Target, the ribonuclease P protein component from the Nitrospinae/Tectomicrobia group: MRIRRGAEFALVLRKGRKRGNPLFTLHILRTEGAAVRLGVIASRGAGGAVQRNRAKRLLREAFRRLRPGLPPGLDMVAVAKRPLAEAGLSDVEGALRDALDRSGR

Starting nanobody, numbered sequentially along its chain: EVQLVESGGGVVQPGRSLRLSCAASGFSLKWNNMSWVRQAPGKGLEWIGDISYEGSTNYNPSLKSLVTISRDDSTNTLYLQMNSLRAEDTAIYYCAKLYNEDPSVPSLWGKGTLVTVSS

Folding the sequences together gives this model.
């Protein structure tokens, strides 16, 4: 499930809770619906076209693996950092899990 | 599966040195902050030190001159070098993976390895 509209991205970036790691920054916004959605931003700061495409694929696949265990009503935006394209899927999944697992809210 | 396994513990005489290993599987040390912690018999947990994913180390001031934390990204192994061991260094030694946003909080613990410093 993807966030596809610019206004929705902007809302999550502006209002969402921010969690960082070496591979990406995650913005998390609770919503009232049932949907759990991820938008991915990979700008030129995340690398060249090949690196940016790999970063997007890694984040989307990690999200797909974690999504069944997530509570409903989440809009999230992940902003890729340059190292992400050199990481393995298990590292991206672990970083995403850690960002979401913090019950400290 | 994601896990940490410590090794290298055992009985050692006072004044000697010992190097402990922590093998990580299911994740890369390269992207994670890691820590060593110990627990002496009947005592609470004592922080030894940590190493950031960039390689920066930070140590408990009371142990700083006696310990060194390092890692080898190619073997995915974390190390604790301990010198001039004393009876009070007898403890179970654990490695831990830390949260990136809160590196004072472990997200994963190893099983521990016992070090006994005894004549």

Every structure and outcome here is predicted, and none is measured.

## Design 1: S28N

In CDR1, the binder's S28 hydrogen-bonds to target D91 through both backbone and side chain. Should S28N keep, gain or lose binding?

Prediction: It is likely to lose binding. The variant cannot be placed reliably on the target. Asparagine may be too long to reproduce serine's bonds.

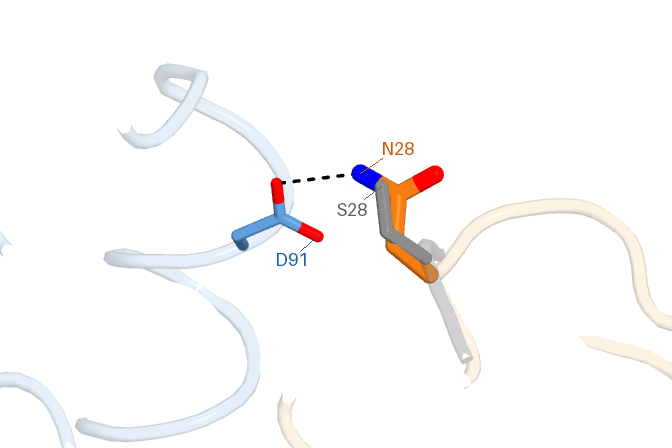
S28N near target D91, with the old side chain gray, the new one orange and the target blue. The close-ups each come from a single predicted structure, whose polar contacts are dashed; only those that persist from model to model count as bonds in the text.

## Design 2: D102E

In CDR3, the binder's D102 forms a salt bridge with target R102. How should D102E rank against the incumbent, the best design so far?

Prediction: Above it, so D102E is carried forward. The glutamate pairs with target R19, on a strand that its extra methylene probably brings within reach.

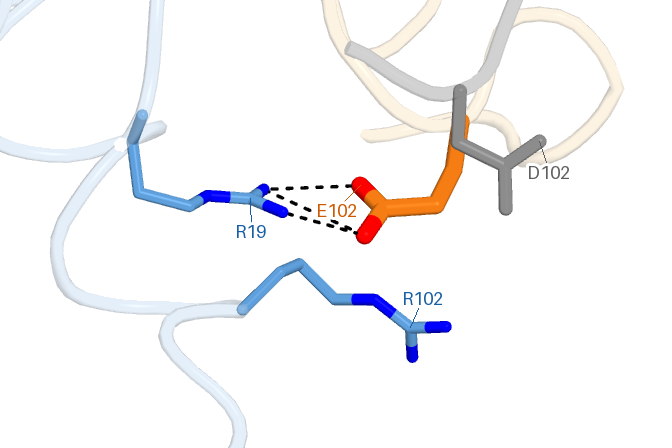
D102E with target R19 and R102.

## Design 3: S28E

S28E puts an acid in place of the serine bonded to target D91. What does this do to binding?

Prediction: Binding becomes much weaker, and no dependable pose emerges. Glutamate probably shares asparagine's size problem and adds repulsion from the target's aspartate.

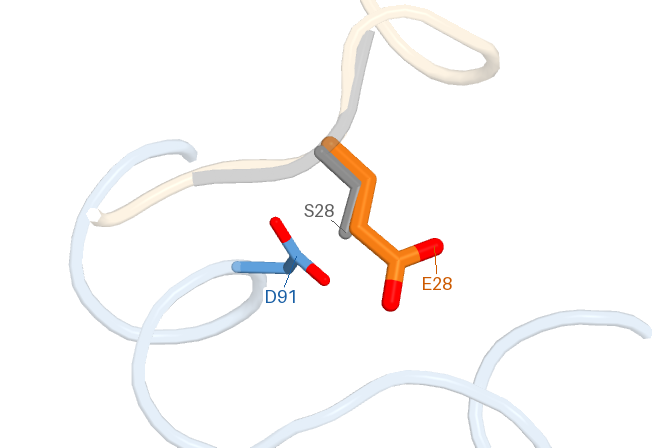
S28E laid onto the earlier design's pose, beside target D91.

## Design 4: V105Y

The binder's V105, in CDR3, only grazes target R102. True or false: V105Y and the incumbent bind about equally?

Prediction: False; the variant binds far worse. Tyrosine rests against target R102, and binder E101 and P103 gain backbone hydrogen bonds to that arginine. These contacts do not explain the loss.

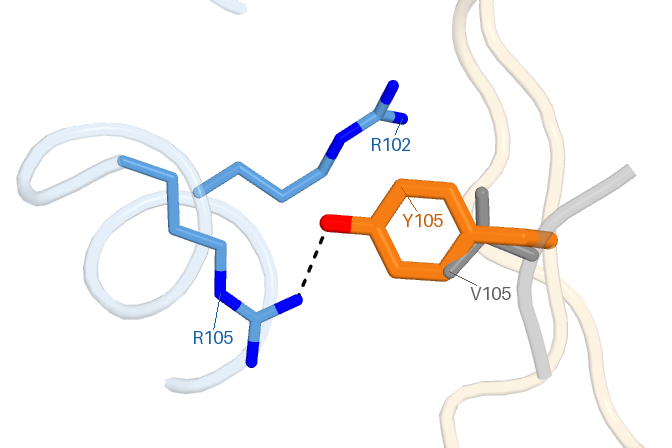
V105Y with target R102 and R105.

## Design 5: N100L

The binder's N100, in CDR3, lies against target N21. Is N100L expected to keep, gain or lose binding?

Prediction: A large loss is likely, and the pose is uncertain. Leucine's branched, nonpolar side chain may fit this spot poorly.

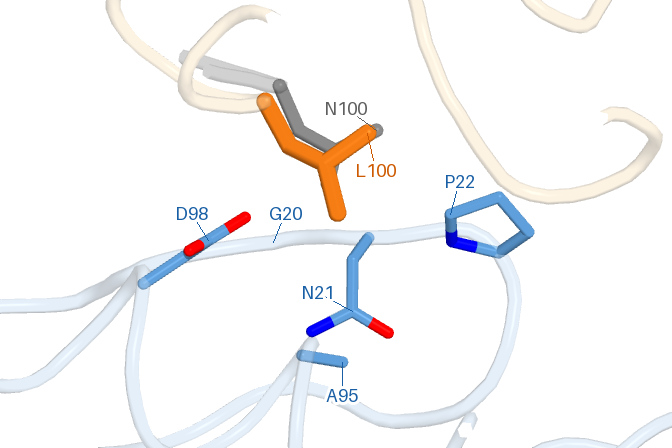
N100L with target N21, P22, A95 and D98.

## Design 6: Y99Q

The binder's Y99, in CDR3, lies along D98, D101 and R102 of a target helix. Where should Y99Q rank against the incumbent?

Prediction: Far below it, with no trustworthy pose. Glutamine can hydrogen-bond, but probably cannot replace the ring's broad contact with the helix.

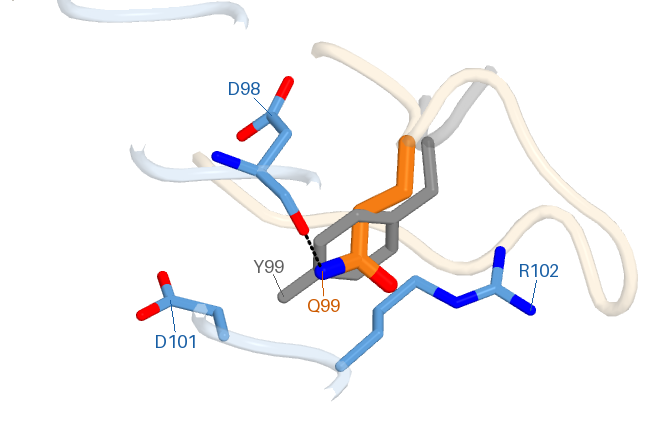
Y99Q with target D98, D101 and R102.

## Design 7: Y99H

Y99H substitutes a smaller ring for the tyrosine touching target D98, D101 and R102. How does binding respond?

Prediction: It becomes much weaker, and the binder's placement is unresolved. Aromatic character alone seems insufficient, perhaps because histidine lacks tyrosine's reach.

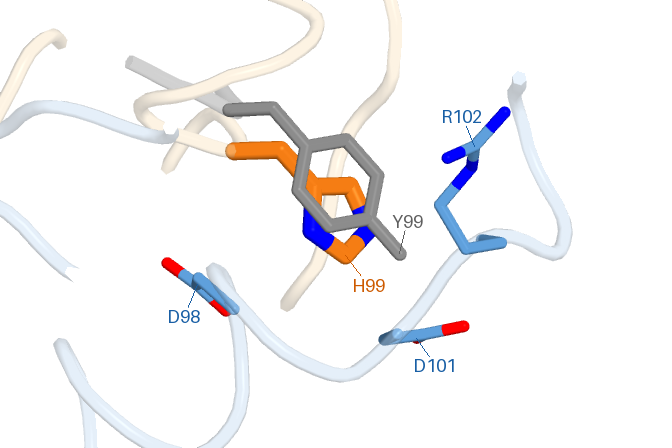
Y99H with target D98, D101 and R102.

## Design 8: W31L

The binder's W31, in CDR1, contacts target L23, P83, A87 and D91. True or false: W31L binds about as well as the incumbent?

Prediction: True, and the incumbent stays. Leucine keeps only target L23 and D91, which suggests that a medium-sized hydrophobic side chain covers the essential part of this patch.

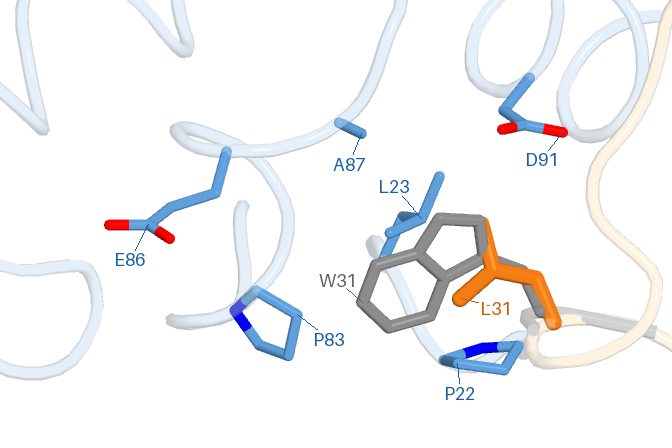
W31L with target L23, P83, A87 and D91.

## Design 9: Y99W

Y99W enlarges the ring that meets target D98, D101 and R102. Should binding hold, rise or fall?

Prediction: It is likely to fall steeply, with no reliable pose. Since glutamine and histidine also fare badly, the site seems to need tyrosine's particular shape, its hydroxyl, or both.

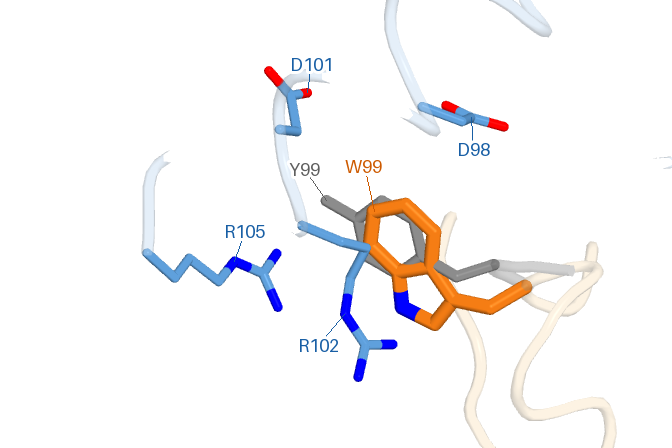
Y99W with target D98, D101, R102 and R105.

## Design 10: E101S

The binder's E101, in CDR3, touches target R19 and G20 and hydrogen-bonds to the G20 backbone. How should E101S rank against the incumbent?

Prediction: Below it. Serine still touches target R19 but loses G20, probably because it is too short to reach the strand's backbone.

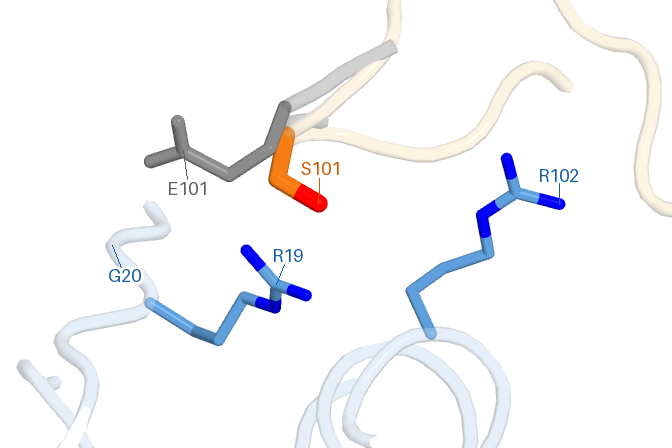
E101S with target R19, G20 and R102.

## Design 11: N100F

N100F replaces the asparagine beside target N21 with an aromatic residue. What follows for binding?

Prediction: Binding becomes stronger, and N100F joins D102E in the incumbent. F100 contacts target N21, P22, A95 and D98, and its backbone hydrogen-bonds to D98, although binder K97 loses its salt bridge to that residue. The flat ring apparently spans the space between strand and helix in a way leucine cannot.

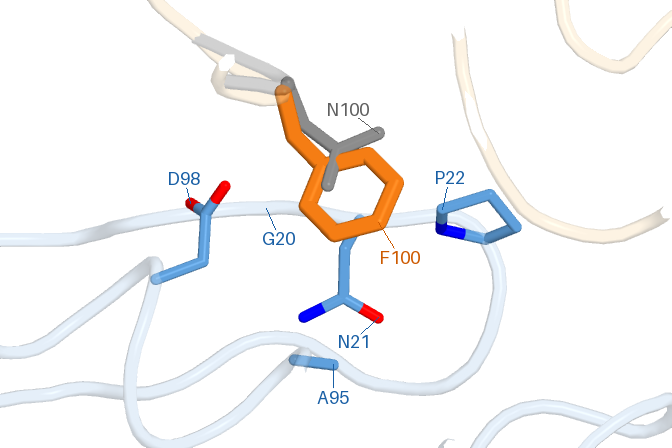
N100F with target N21, P22, A95 and D98.

## Design 12: E101G

E101G removes the side chain that touches target R19 and bonds to the G20 backbone. True or false: binding stays about the same?

Prediction: False; the variant binds worse. Glycine merely brushes target R102, and binder F100 loses target A95 and D98. Gains elsewhere, including the salt bridge from binder K97 to target D98, apparently cannot replace the hold on the strand.

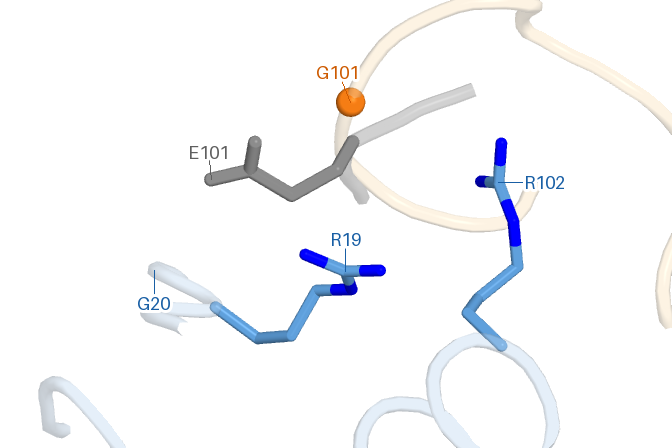
E101G with target R19, G20 and R102.

## Design 13: F100R

The binder's F100 sits among target N21, P22, A95 and D98. Is F100R likely to keep, gain or lose binding?

Prediction: It is likely to lose a great deal, and no convincing pose is found. Arginine could in principle pair with target D98, but a flexible, charged chain probably suits the nonpolar proline and alanine poorly.

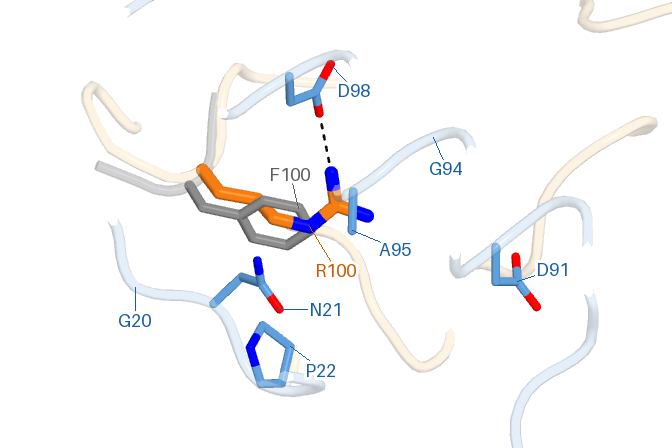
F100R with target N21, P22, A95 and D98.

## Design 14: V105Y with F100

With F100 in place, binder V105 still makes only glancing contact with target R102. Where does V105Y rank now?

Prediction: Far below the incumbent. Tyrosine hardly touches target R102. Binder Y99 gains target R105 and binder K97 regains target D98, but F100 loses its helix contacts. The added bulk may shift CDR3, though the earlier loss with V105Y shows that F100 cannot be the whole explanation.

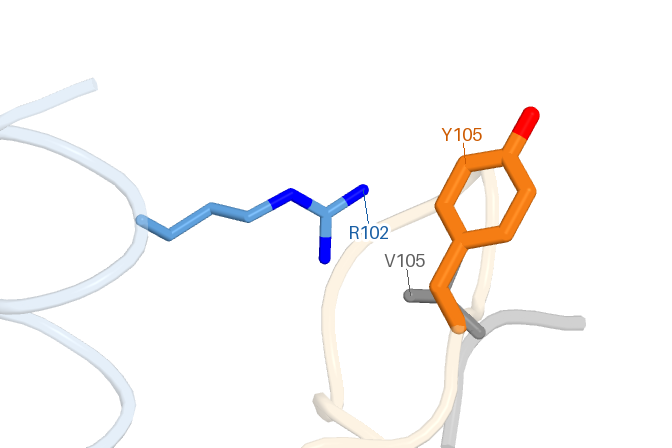
V105Y with target R102.

## Design 15: W31V

The binder's W31 now touches target L23, P83 and D91. What effect does W31V have on binding?

Prediction: Binding becomes weaker. Valine keeps only target D91, and binder F100 loses its helix contacts while K97 regains its salt bridge. Unlike leucine, valine seems too short to reach target L23.

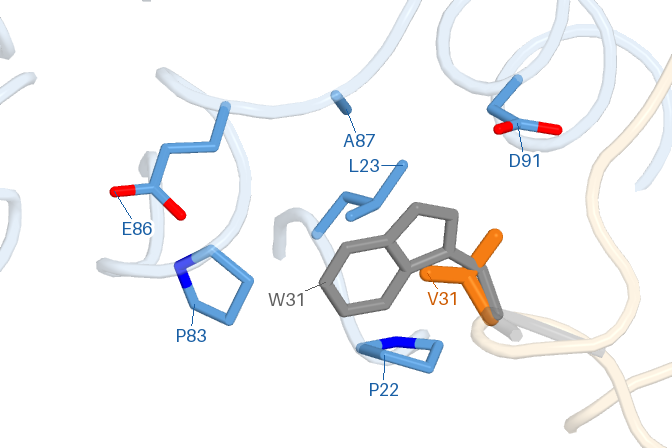
W31V with target L23, P83 and D91.

## Design 16: E101S with F100

The incumbent's E101 still meets target R19 and the G20 backbone. True or false: E101S binds about equally in this setting?

Prediction: False; it binds far worse. Serine keeps target R19 but loses the G20 bond. Binder F100 also loses its packing against the helix, and binder E102 its bridge to target R19, suggesting that E101 positions both neighbours.

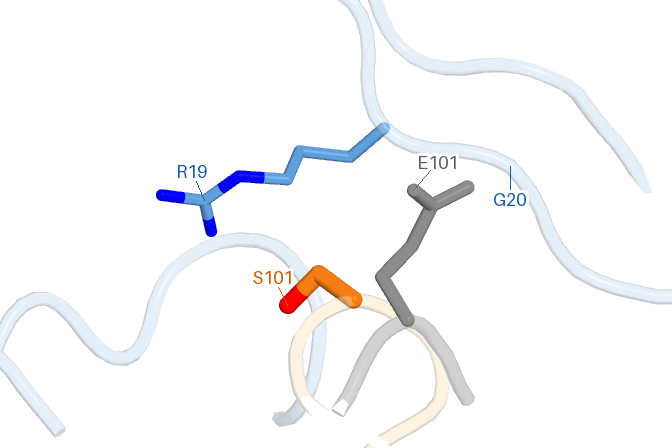
E101S with target R19 and G20.

## Design 17: E102I

The binder's E102 forms salt bridges with target R19 and R102. Should E102I keep, gain or lose binding?

Prediction: A large loss is likely. Isoleucine still leans on target R102, but both bridges vanish and binder E101 loses target R19. Negative charge appears important between these arginines.

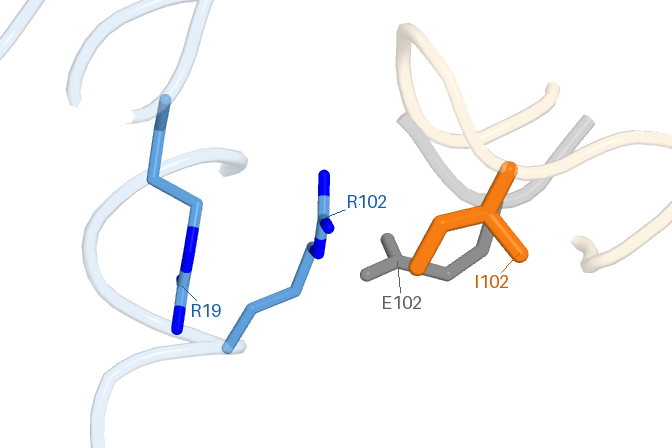
E102I with target R19 and R102.

## What this target wants

The best design carries D102E and N100F: EVQLVESGGGVVQPGRSLRLSCAASGFSLKWNNMSWVRQAPGKGLEWIGDISYEGSTNYNPSLKSLVTISRDDSTNTLYLQMNSLRAEDTAIYYCAKLYFEEPSVPSLWGKGTLVTVSS

It is predicted to bind far better than the starting nanobody, with moderate confidence in the modelled interface.

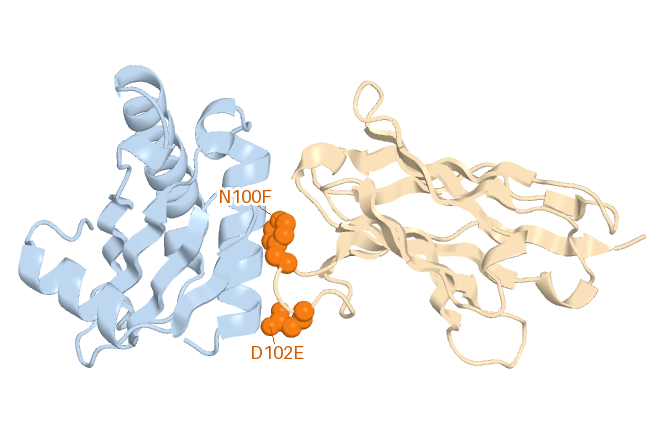
The final complex, with the target pale blue, the binder pale orange and the changed side chains, F100 and E102, as orange spheres.

In CDR3, the predictions favor two aromatic residues followed by two glutamates. Y99 lies along the target helix, and F100 links target N21 and P22 to A95 and D98. E101 reaches the backbone of target G20, while E102 pairs with target R19 and R102. In CDR1, they favor a small serine at 28 to bond with target D91, and a hydrophobic residue at 31 long enough to reach target L23, such as tryptophan or leucine.

The predictions disfavor longer or acidic side chains at binder position 28, valine at 31, every tested replacement of Y99, and leucine or arginine at 100. They also argue against shortening E101, removing the charge at 102, or placing a bulky tyrosine at 105, even where it adds contacts.